# Nanobody swaps against a Streptomyces DUF4240 domain-containing protein

Target, a DUF4240 domain-containing protein from Streptomyces: MIDTFWKMVDAQLNELKKAKTADDVIKILGETREGEAFFAGGSGDDVMGALFGAGWSLEWAEADYYWLMKAPDGSQITYIEGDVYRGDKR

Starting nanobody binder (both chains are numbered sequentially): QVQLVESGGGPVEAGGSLRLSCAASGRTDSIRLMAWFRQAPGKEREFLSVLLVSTGLPSIADSVKGRFTMSRDPAKITVYLQMNGLKPEDTAVYYCAASSRRRRGPPGDEDFYDDWGQGTQVTVSS

The predicted pose of the binder on its target:
Amino acid sequence: MIDTFWKMVDAQLNELKKAKTADDVIKILGETREGEAFFAGGSGDDVMGALFGAGWSLEWAEADYYWLMKAPDGSQITYIEGDVYRGDKR
Amino acid sequence: QVQLVESGGGPVEAGGSLRLSCAASGRTDSIRLMAWFRQAPGKEREFLSVLLVSTGLPSIADSVKGRFTMSRDPAKITVYLQMNGLKPEDTAVYYCAASSRRRRGPPGDEDFYDDWGQGTQVTVSS
């Protein structure tokens, strides 16, 4: 049970390393509302690192739990304490 | 306190490659992000890349993407800048920087970083 949860988190992080747009991120994490998703792994740095691997740039940061990144296509993701938003939602 | 020491600079012919190193010492367990900047004569410091220490993964500035890569030693806080296809316009002093505390703002800004190395000179001849 716990092993299955962390395998899911690892699979999401591996898919995020291939995400080229904000829509890709929302789809990979599972859209909970239009343009919104949630990363349950507990580490914003893990998400940030995966997106670095996919060619994204870090546009703004306050903390590991609060940041804005820009995809290669110019679309953006805001991360706030596990919540993930399409666009600049600071 | 974090101390950063760059090395690996020097003269190189156009089209050549260099690998710069930055060794961190002191309170290295507090470092979250490490970056490379450069400063050509008469110019402001230019952001090149930033690496998230916890994952070892970098983001590279568009101006050098495809030619420069950044990485870290898996066992210690040492980061590298691999520079390929060097051009005379890459001639600059290259600086390593670290954020040893959280800062608000863009990581491309110099003020985002708490600690800086002394720099290492790279000179690319035509």
């Amino acid at each position: 049970m716990i092993d299955t949860f962390w395998k899911m988190v690892d699979a999401q992080l591996n898919e995020l390393k291939k995400a080229k747009t904000a829509d890709d991120v929302i789809k990979i994490l599972g859209e909970t509302r239009e343009g919104e998703a949630f990363f349950a792994g507990g580490s914003g740095d893990d998400v940030m690192g995966a997106l670095f691997g996919a060619g994204w740039s870090l546009e703004w940061a306050e903390a590991d739990y609060y940041w804005l990144m820009k995809a290669p296509d110019g679309s953006q993701i805001t991360y706030i304490e596990g919540d993930v938003y399409r666009g600049d939602k600071r | 306190q974090v101390q950063l020491v760059e090395s690996g600079g020097g003269p190189v012919e156009a089209g050549g490659s260099l690998r710069l190193s930055c060794a961190a010492s002191g309170r290295t367990d507090s470092i979250r992000l490490m970056a490379w900047f450069r400063q050509a004569p008469g110019k402001e410091r230019e952001f090149l890349s930033v690496l998230l220490v916890s994952t070892g993964l970098p983001s590279i500035a568009d101006s050098v993407k495809g030619r420069f890569t950044m990485s870290r030693d898996p066992a210690k806080i040492t980061v590298y800048l691999q520079m390929n296809g060097l051009k005379p316009e890459d001639t600059a002093v290259y600086y390593c920087a670290a954020s040893s505390r959280r800062r608000r703002g863009p990581p491309g800004d110099e003020d985002f970083y708490d600690d800086w190395g002394q720099g290492t000179q790279v000179t690319v001849s035509s």

Every structure and every change in binding here is a prediction, not a measurement.

## Leu52 to Phe and Gly105 to Thr

Were the binder to carry Leu52 to Phe in CDR2 and Gly105 to Thr in CDR3, how would it fare?

Result: Likely worse than the starting design, which remains the running best. Both swaps add bulk, but neither design can be placed reliably on the target, so the comparison is uncertain and no contacts explain it.

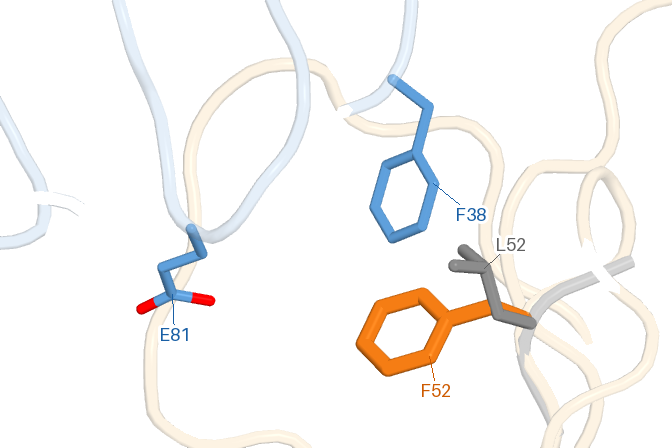
Leu52 to Phe near target Phe38 and Glu81, with the old binder overlaid on the new pose (old side chain gray, new orange, target residues blue). These views use one predicted model apiece and draw its polar contacts as dashes; the text counts only contacts that most of the models share.

## Thr55 to Ala

Does Thr55 to Ala, in CDR2, hurt binding?

Result: Yes, it is predicted to, and the swap is dropped. Alanine removes a hydroxyl and a methyl group, but with both poses still uncertain, the loss cannot be traced to a contact.

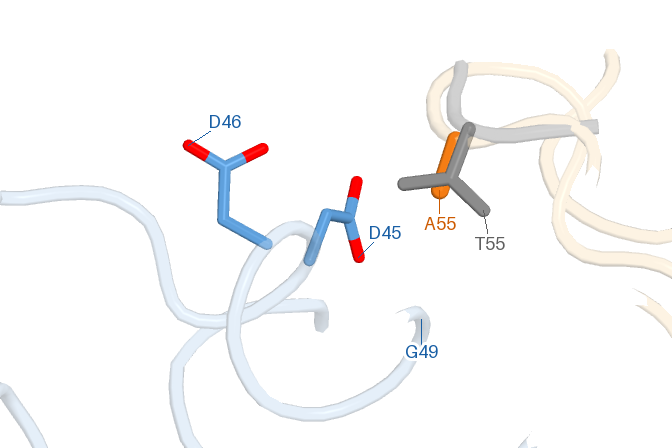
Thr55 to Ala, with target Asp45, Asp46 and Gly49.

## Arg32 to Trp and Leu52 to Ile

What do Arg32 to Trp in CDR1 and Leu52 to Ile mean for binding?

Result: Greatly enhanced predicted binding, making this variant the running best. A credible pose now emerges. The binder's Trp32 hydrogen-bonds to target Asp45 and lies against the stretch from Ala61 to Asp64, while its Ile52 nestles against Asp45, Met48 and Phe52 on a target helix. Tryptophan offers a broad ring with a hydrogen-bond donor, and isoleucine suits a partly oily surface. Since they arrive together, neither gets sole credit.

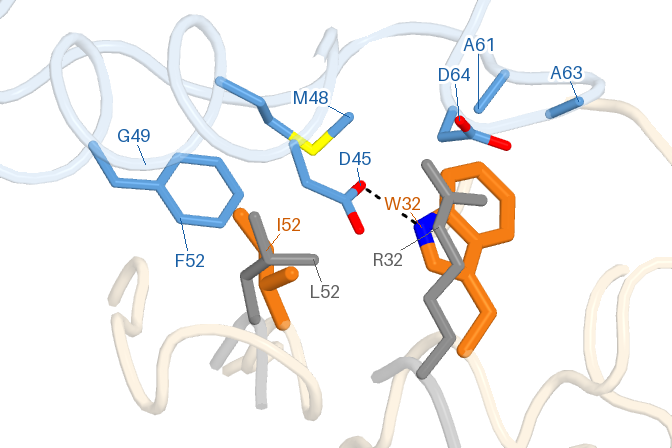
Arg32 to Trp and Leu52 to Ile, with target Asp45, Met48, Phe52, Ala61, Ala63 and Asp64.

## Val50 to Glu and Ser59 to Ala

How do Val50 to Glu and Ser59 to Ala, both in CDR2, stack up against the running best?

Result: Far behind it in the prediction, so both are discarded. Beforehand, both binder residues rest against target Phe52, and Ser59 hydrogen-bonds to the backbone of target Trp56. Afterwards, the pose becomes unreliable. A charge beside an aromatic ring could be responsible, as could the missing hydroxyl.

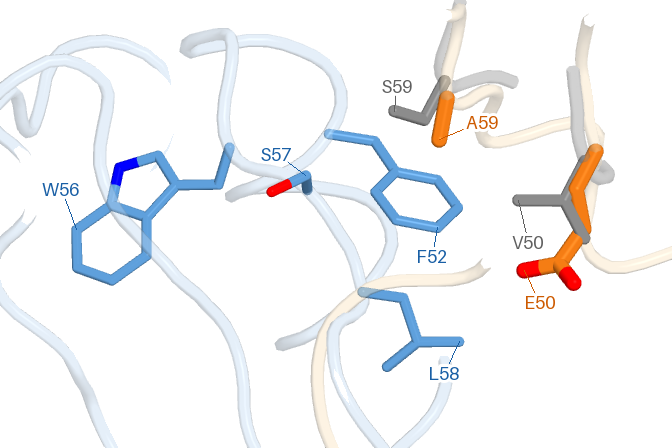
Val50 to Glu and Ser59 to Ala, overlaid on the earlier pose, with target Phe52, Trp56, Ser57 and Leu58.

## Pro107 to Val

With Pro107 to Val in CDR3, how would the binder fare?

Result: Likely worse than the running best, so proline stays. Both side chains lie against Leu58 and Trp60 on a target strand. Valine, which has the backbone NH that proline lacks, even adds a backbone hydrogen bond with target Glu59. The contacts do not explain the loss; perhaps proline's rigid ring holds the loop in shape.

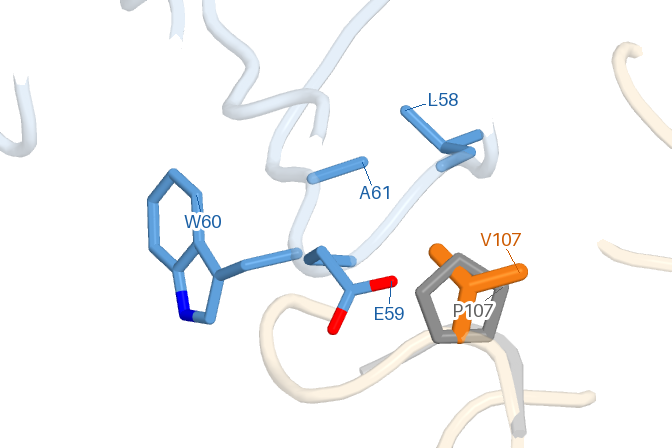
Pro107 to Val, with target Leu58, Glu59, Trp60 and Ala61.

## Ile52 to Val and Pro107 to Ala

Do Ile52 to Val and Pro107 to Ala hurt binding?

Result: Yes, by prediction, and neither is kept. The binder's Val52 retains isoleucine's partners, but Ala107 reaches only target Leu58. Binder Arg104 also loses target Trp60, and binder Trp32 trades target Glu62 for Met48. Binder Arg101 gains a salt bridge to target Asp45 and a backbone bond with Asp64, which apparently cannot offset the thinner packing.

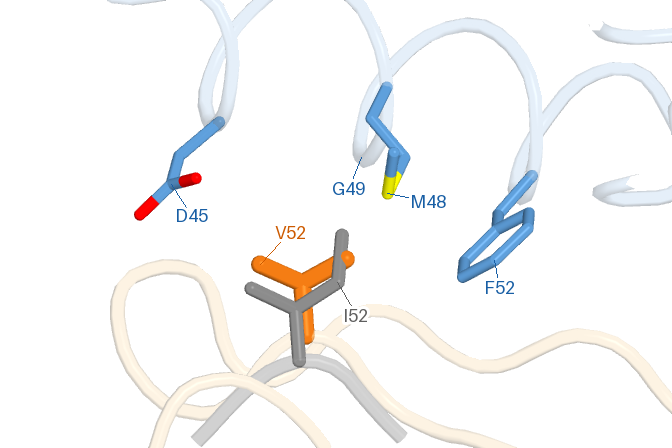
Ile52 to Val, with target Asp45, Met48, Gly49 and Phe52.

## Trp32 to Phe

What is the consequence of Trp32 to Phe for binding?

Result: Sharply reduced predicted binding, so tryptophan stays. The smaller ring touches target Met48, Ala63 and Asp64, but lets go of Ala61 and Glu62 and has no NH to donate to Asp45. Binder Arg101 also loses its salt bridge to target Asp64. This lone swap suggests that an aromatic ring is not enough: tryptophan's reach and donor probably matter.

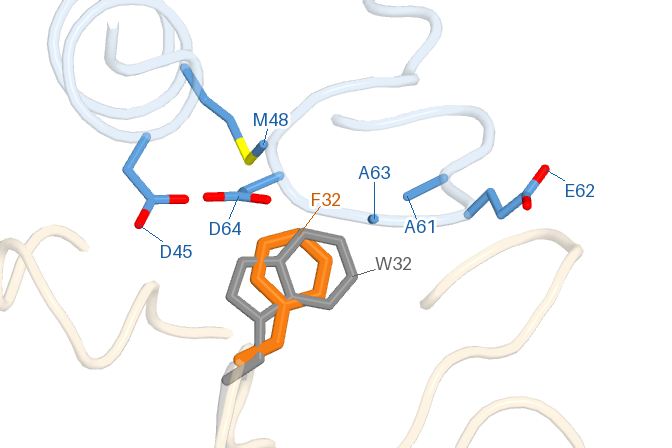
Trp32 to Phe, with target Asp45, Met48 and Ala61 through Asp64.

## Thr55 to Ala and Pro107 to Ala

How do Thr55 to Ala and Pro107 to Ala compare with the running best?

Result: Predicted to fall far behind it, and both are set aside. Binder Thr55 leans on target Asp45, whereas Ala55 makes no lasting contact, and neighboring Ser54 loses its hydrogen bond to that aspartate. Binder Ala107 gives up target Trp60, and Trp32 again shifts from target Glu62 to Met48. Trimming both residues seems to loosen the hold on helix and strand alike.

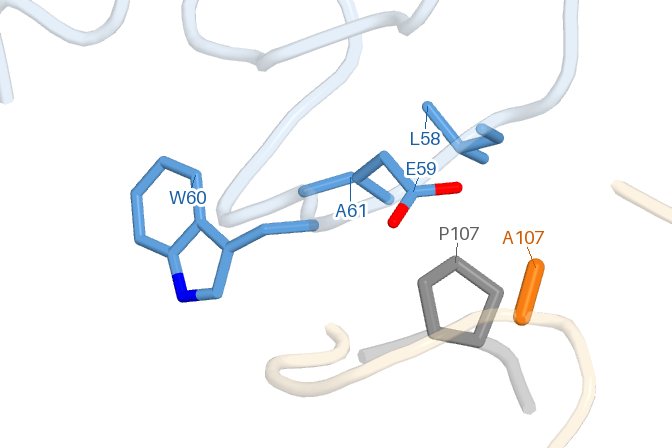
Pro107 to Ala, with target Leu58, Glu59, Trp60 and Ala61.

## Gly105 to Asn and Phe112 to Ile

Were CDR3 to carry Gly105 to Asn and Phe112 to Ile, how would the binder fare?

Result: Likely much worse, so neither carries forward. Both original residues meet target Ala61, Gly105 through a backbone hydrogen bond and Phe112 through its ring. The variant has no dependable pose. Asparagine may not suit a backbone shape that glycine allows, or isoleucine may cover the alanine poorly.

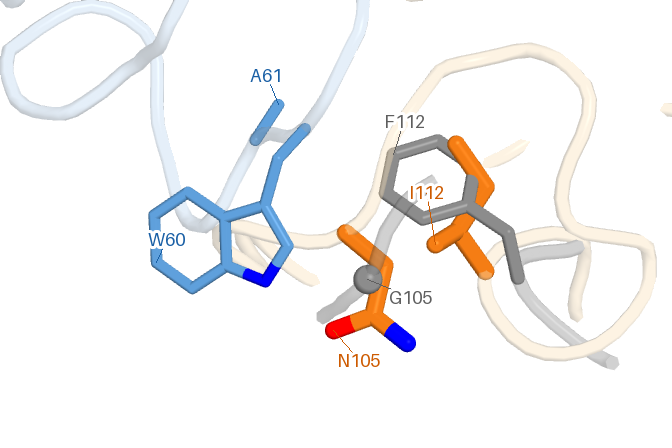
Gly105 to Asn and Phe112 to Ile, overlaid on the earlier pose, with target Trp60 and Ala61.

## Thr55 to Asn

Does Thr55 to Asn hurt binding?

Result: No, it is predicted to help, and the variant becomes the running best. Where threonine simply rests against target Asp45, asparagine hydrogen-bonds to that residue's backbone. Its amide reaches farther than threonine's hydroxyl, which plausibly explains the gain, even though binder Ser59 loses its bond to the backbone of target Trp56.

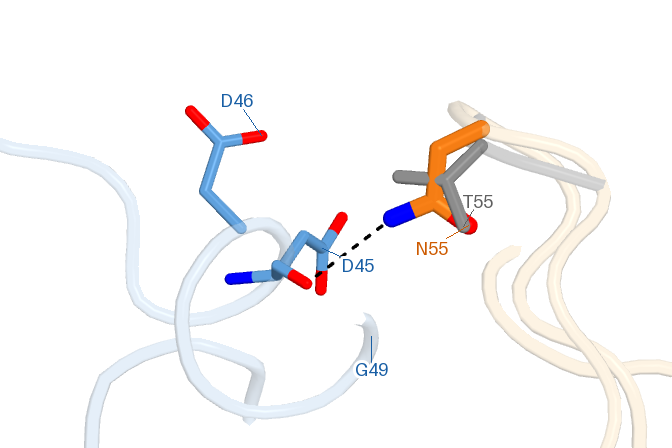
Thr55 to Asn, with target Asp45, Asp46 and Gly49.

## Pro58 to Ala and Arg102 to Gly

What do Pro58 to Ala in CDR2 and Arg102 to Gly in CDR3 do to binding?

Result: Reduced binding is predicted, and both are dropped. Binder position 58 only grazes target Phe52 either way. Arg102 has no persistent partner, while Gly102 forms a backbone hydrogen bond with target Glu62. These contacts do not account for the decline, though both swaps could make their loops floppier.

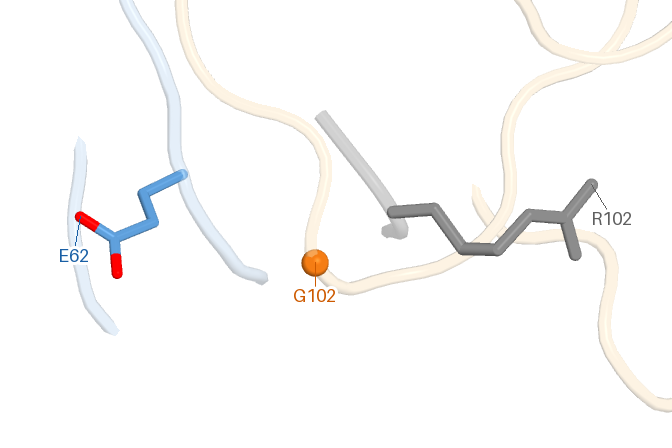
Arg102 to Gly, with target Glu62.

## Val50 to Thr and Asn55 to Thr

How do Val50 to Thr and Asn55 to Thr stack up against the running best?

Result: Far behind it, as modelled, so neither is kept. Binder Thr55 returns to resting on target Asp45 without the backbone bond. Thr50 still meets target Phe52, but brings a hydroxyl to that nonpolar ring. Binder Trp32 trades target Glu62 for Met48, and Arg101 gains a salt bridge to target Asp45. The drop exceeds the earlier gain from Asn55, suggesting that Thr50 carries its own cost.

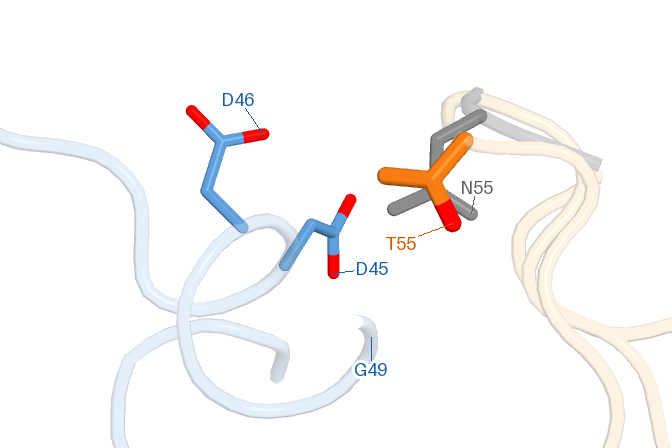
Asn55 to Thr, with target Asp45, Asp46 and Gly49.

## Pro107 to Val and Phe112 to Tyr

With Pro107 to Val and Phe112 to Tyr, how would the binder fare?

Result: Likely much worse than the running best, which stands. Both positions keep their partners, and Val107 adds its backbone bond with target Glu59. However, target Glu62 loses its salt bridge with binder Arg104 and its contact with binder Trp32, which picks up target Met48. That weakened hold may matter, but tyrosine's share cannot be separated out.

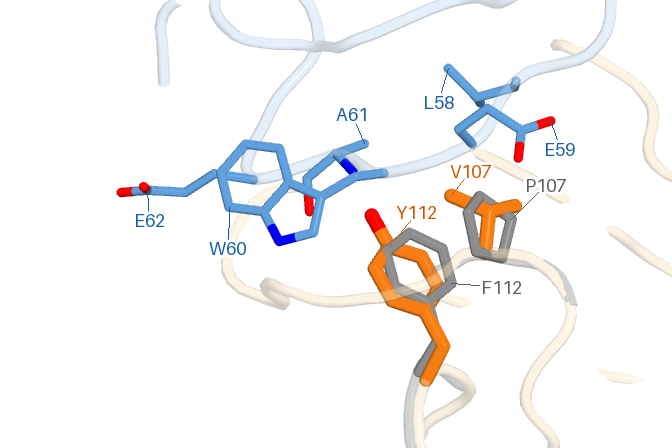
Pro107 to Val and Phe112 to Tyr, with target Leu58 through Glu62.

## Arg102 to Gly and Pro107 to Val

Do Arg102 to Gly and Pro107 to Val hurt binding?

Result: Yes, severely in the prediction, and both are discarded. Binder Gly102 merely brushes target Glu62. Val107 keeps proline's partners and bonds to the backbone of target Glu59, while binder Ser59 regains its bond to target Trp56. Nothing here explains the loss, although a more flexible CDR3 might.

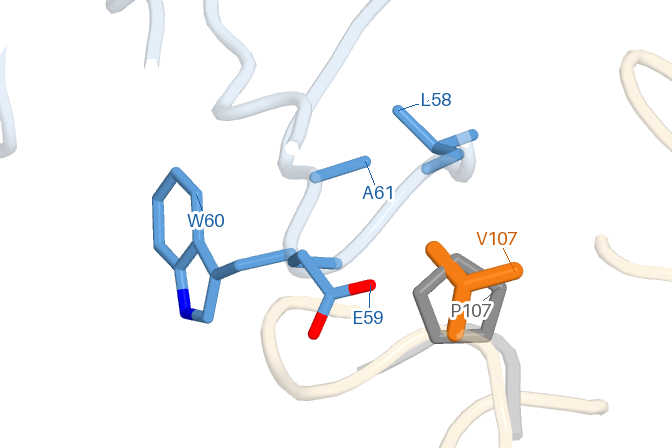
Pro107 to Val, with target Leu58, Glu59, Trp60 and Ala61.

## Arg102 to Gly

What does Arg102 to Gly alone mean for binding?

Result: Reduced predicted binding, so arginine stays. Glycine gains a backbone hydrogen bond with target Glu62, where arginine has no lasting contact, so the explanation probably lies elsewhere. Arginine may offer longer-range attraction to this acidic target, or glycine may leave the loop too mobile.

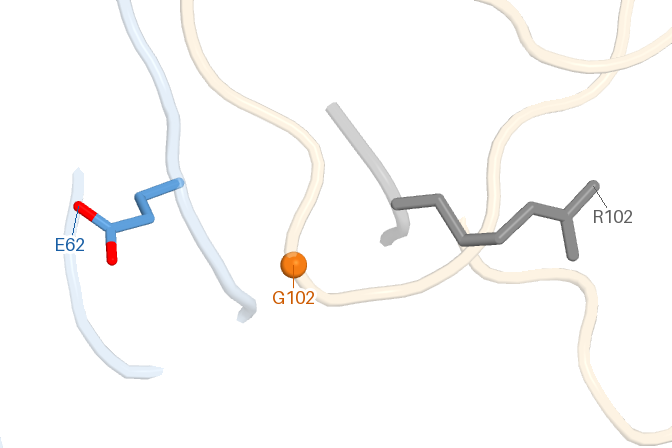
Arg102 to Gly near target Glu62, with the old binder overlaid on the new pose.

## Pro107 to Val alongside Asn55

How does Pro107 to Val compare with the running best now that Asn55 is present?

Result: Far behind it by prediction, so proline is retained. Valine again covers target Leu58 and Trp60 and bonds to the backbone of Glu59. Binder Ser59 recovers its bond to target Trp56, but Trp32 loses target Glu62. This swap alone can produce a large drop, so the earlier pairs containing it say little about Tyr112 or Gly102.

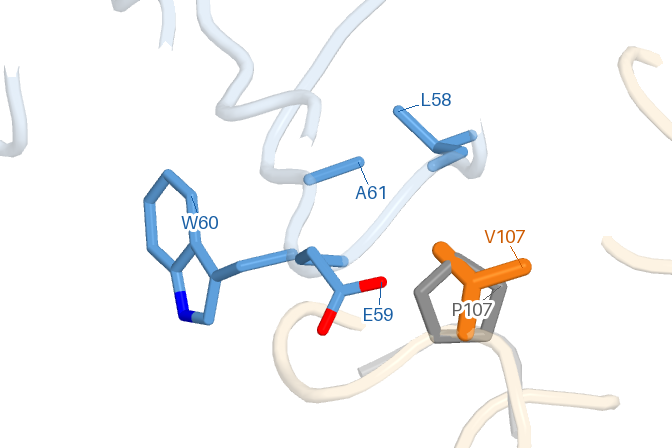
Pro107 to Val, with target Leu58, Glu59, Trp60 and Ala61.

## Ile52 to Asn and Asn55 to Arg

Were the binder to carry Ile52 to Asn and Asn55 to Arg, how would it fare?

Result: Likely much worse, and neither is adopted. Binder Asn52 hydrogen-bonds to target Asp45 but abandons Met48 and Phe52. Arg55 exchanges the backbone bond to target Asp45 for contact with Asp45 and Asp46, a salt bridge to Asp46 and a hydrogen bond to Ser43.

Nearby, binder Ser54 loses target Asp45 while Arg101 gains it, Leu57 slides from target Gly49 to Gly53, and Trp32 from target Glu62 to Met48. The new polar links seem a poor exchange for nonpolar packing, though either swap could be responsible.

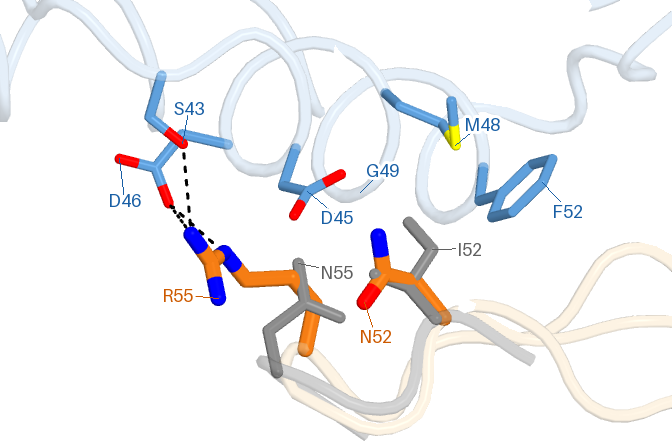
Ile52 to Asn and Asn55 to Arg, with target Ser43, Asp45, Asp46, Met48 and Phe52.

## Arg101 to Pro

Does Arg101 to Pro, in CDR3, hurt binding?

Result: Yes, a loss is predicted, and arginine stays. Its salt bridge to target Asp64 gives way to glancing contact with Glu62 and Ala63, and binder Trp32 loses target Glu62. Removing the charge pair is the likeliest cause, though proline may also bend the loop.

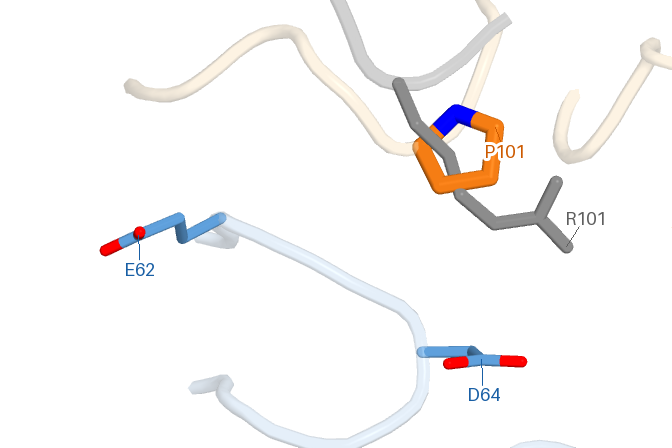
Arg101 to Pro, with target Glu62 and Asp64.

## Pro58 to Ala

What is the consequence of Pro58 to Ala alone?

Result: Reduced predicted binding, leaving the running best unchanged. Either binder residue only skims target Phe52, and binder Arg101 actually gains a salt bridge to target Asp45. The contacts leave the loss unexplained; proline may help by stiffening CDR2.

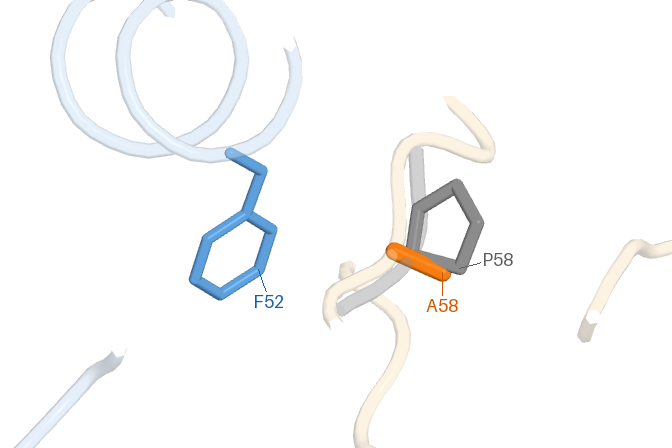
Pro58 to Ala, with target Phe52.

## The overall best design

The best design carries Arg32 to Trp, Leu52 to Ile and Thr55 to Asn. It has a confidently modelled interface and is predicted to bind far better than the start.

Final binder: QVQLVESGGGPVEAGGSLRLSCAASGRTDSIWLMAWFRQAPGKEREFLSVLIVSNGLPSIADSVKGRFTMSRDPAKITVYLQMNGLKPEDTAVYYCAASSRRRRGPPGDEDFYDDWGQGTQVTVSS

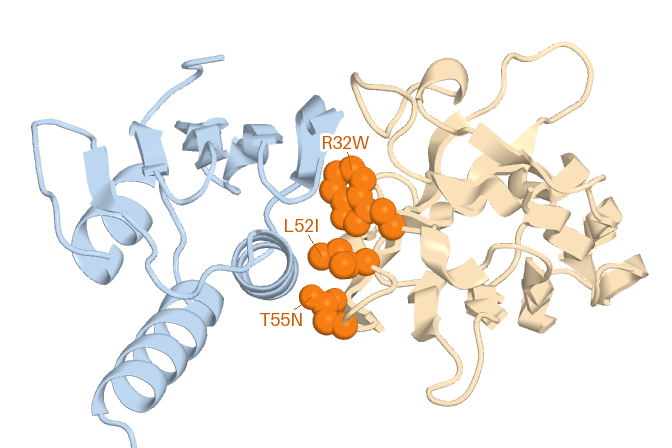
The whole final complex, with the target pale blue, the binder pale orange and side chains that differ from the start as orange spheres.

## What this target wants from a binder

The predictions favor tryptophan at binder position 32, spanning from target Asp45 to the stretch from Ala61 to Asp64. Along the target's helix, they favor nonpolar Val50 and Ile52 against its Phe52, with Ile52 also covering Met48. Small polar binder residues, Ser54 and Asn55, supply hydrogen bonds to target Asp45, while Leu57 and Ser59 rest on target Gly49 and Phe52.

Along the target's strand, the favored CDR3 places Pro107 against Leu58 and Trp60, and Gly105 and Phe112 against Ala61. Its Arg101 and Arg104 pair with target Asp64 and Glu62, respectively.

The predictions argue against shrinking binder Trp32, replacing Pro58 or Pro107, or removing Arg101 or Arg102. Polar residues at binder positions 50 and 52 also look unfavorable, though they appear only in paired swaps. An extra hydrogen bond or salt bridge is no guarantee of better predicted binding, especially when it comes at the expense of packing or loop rigidity.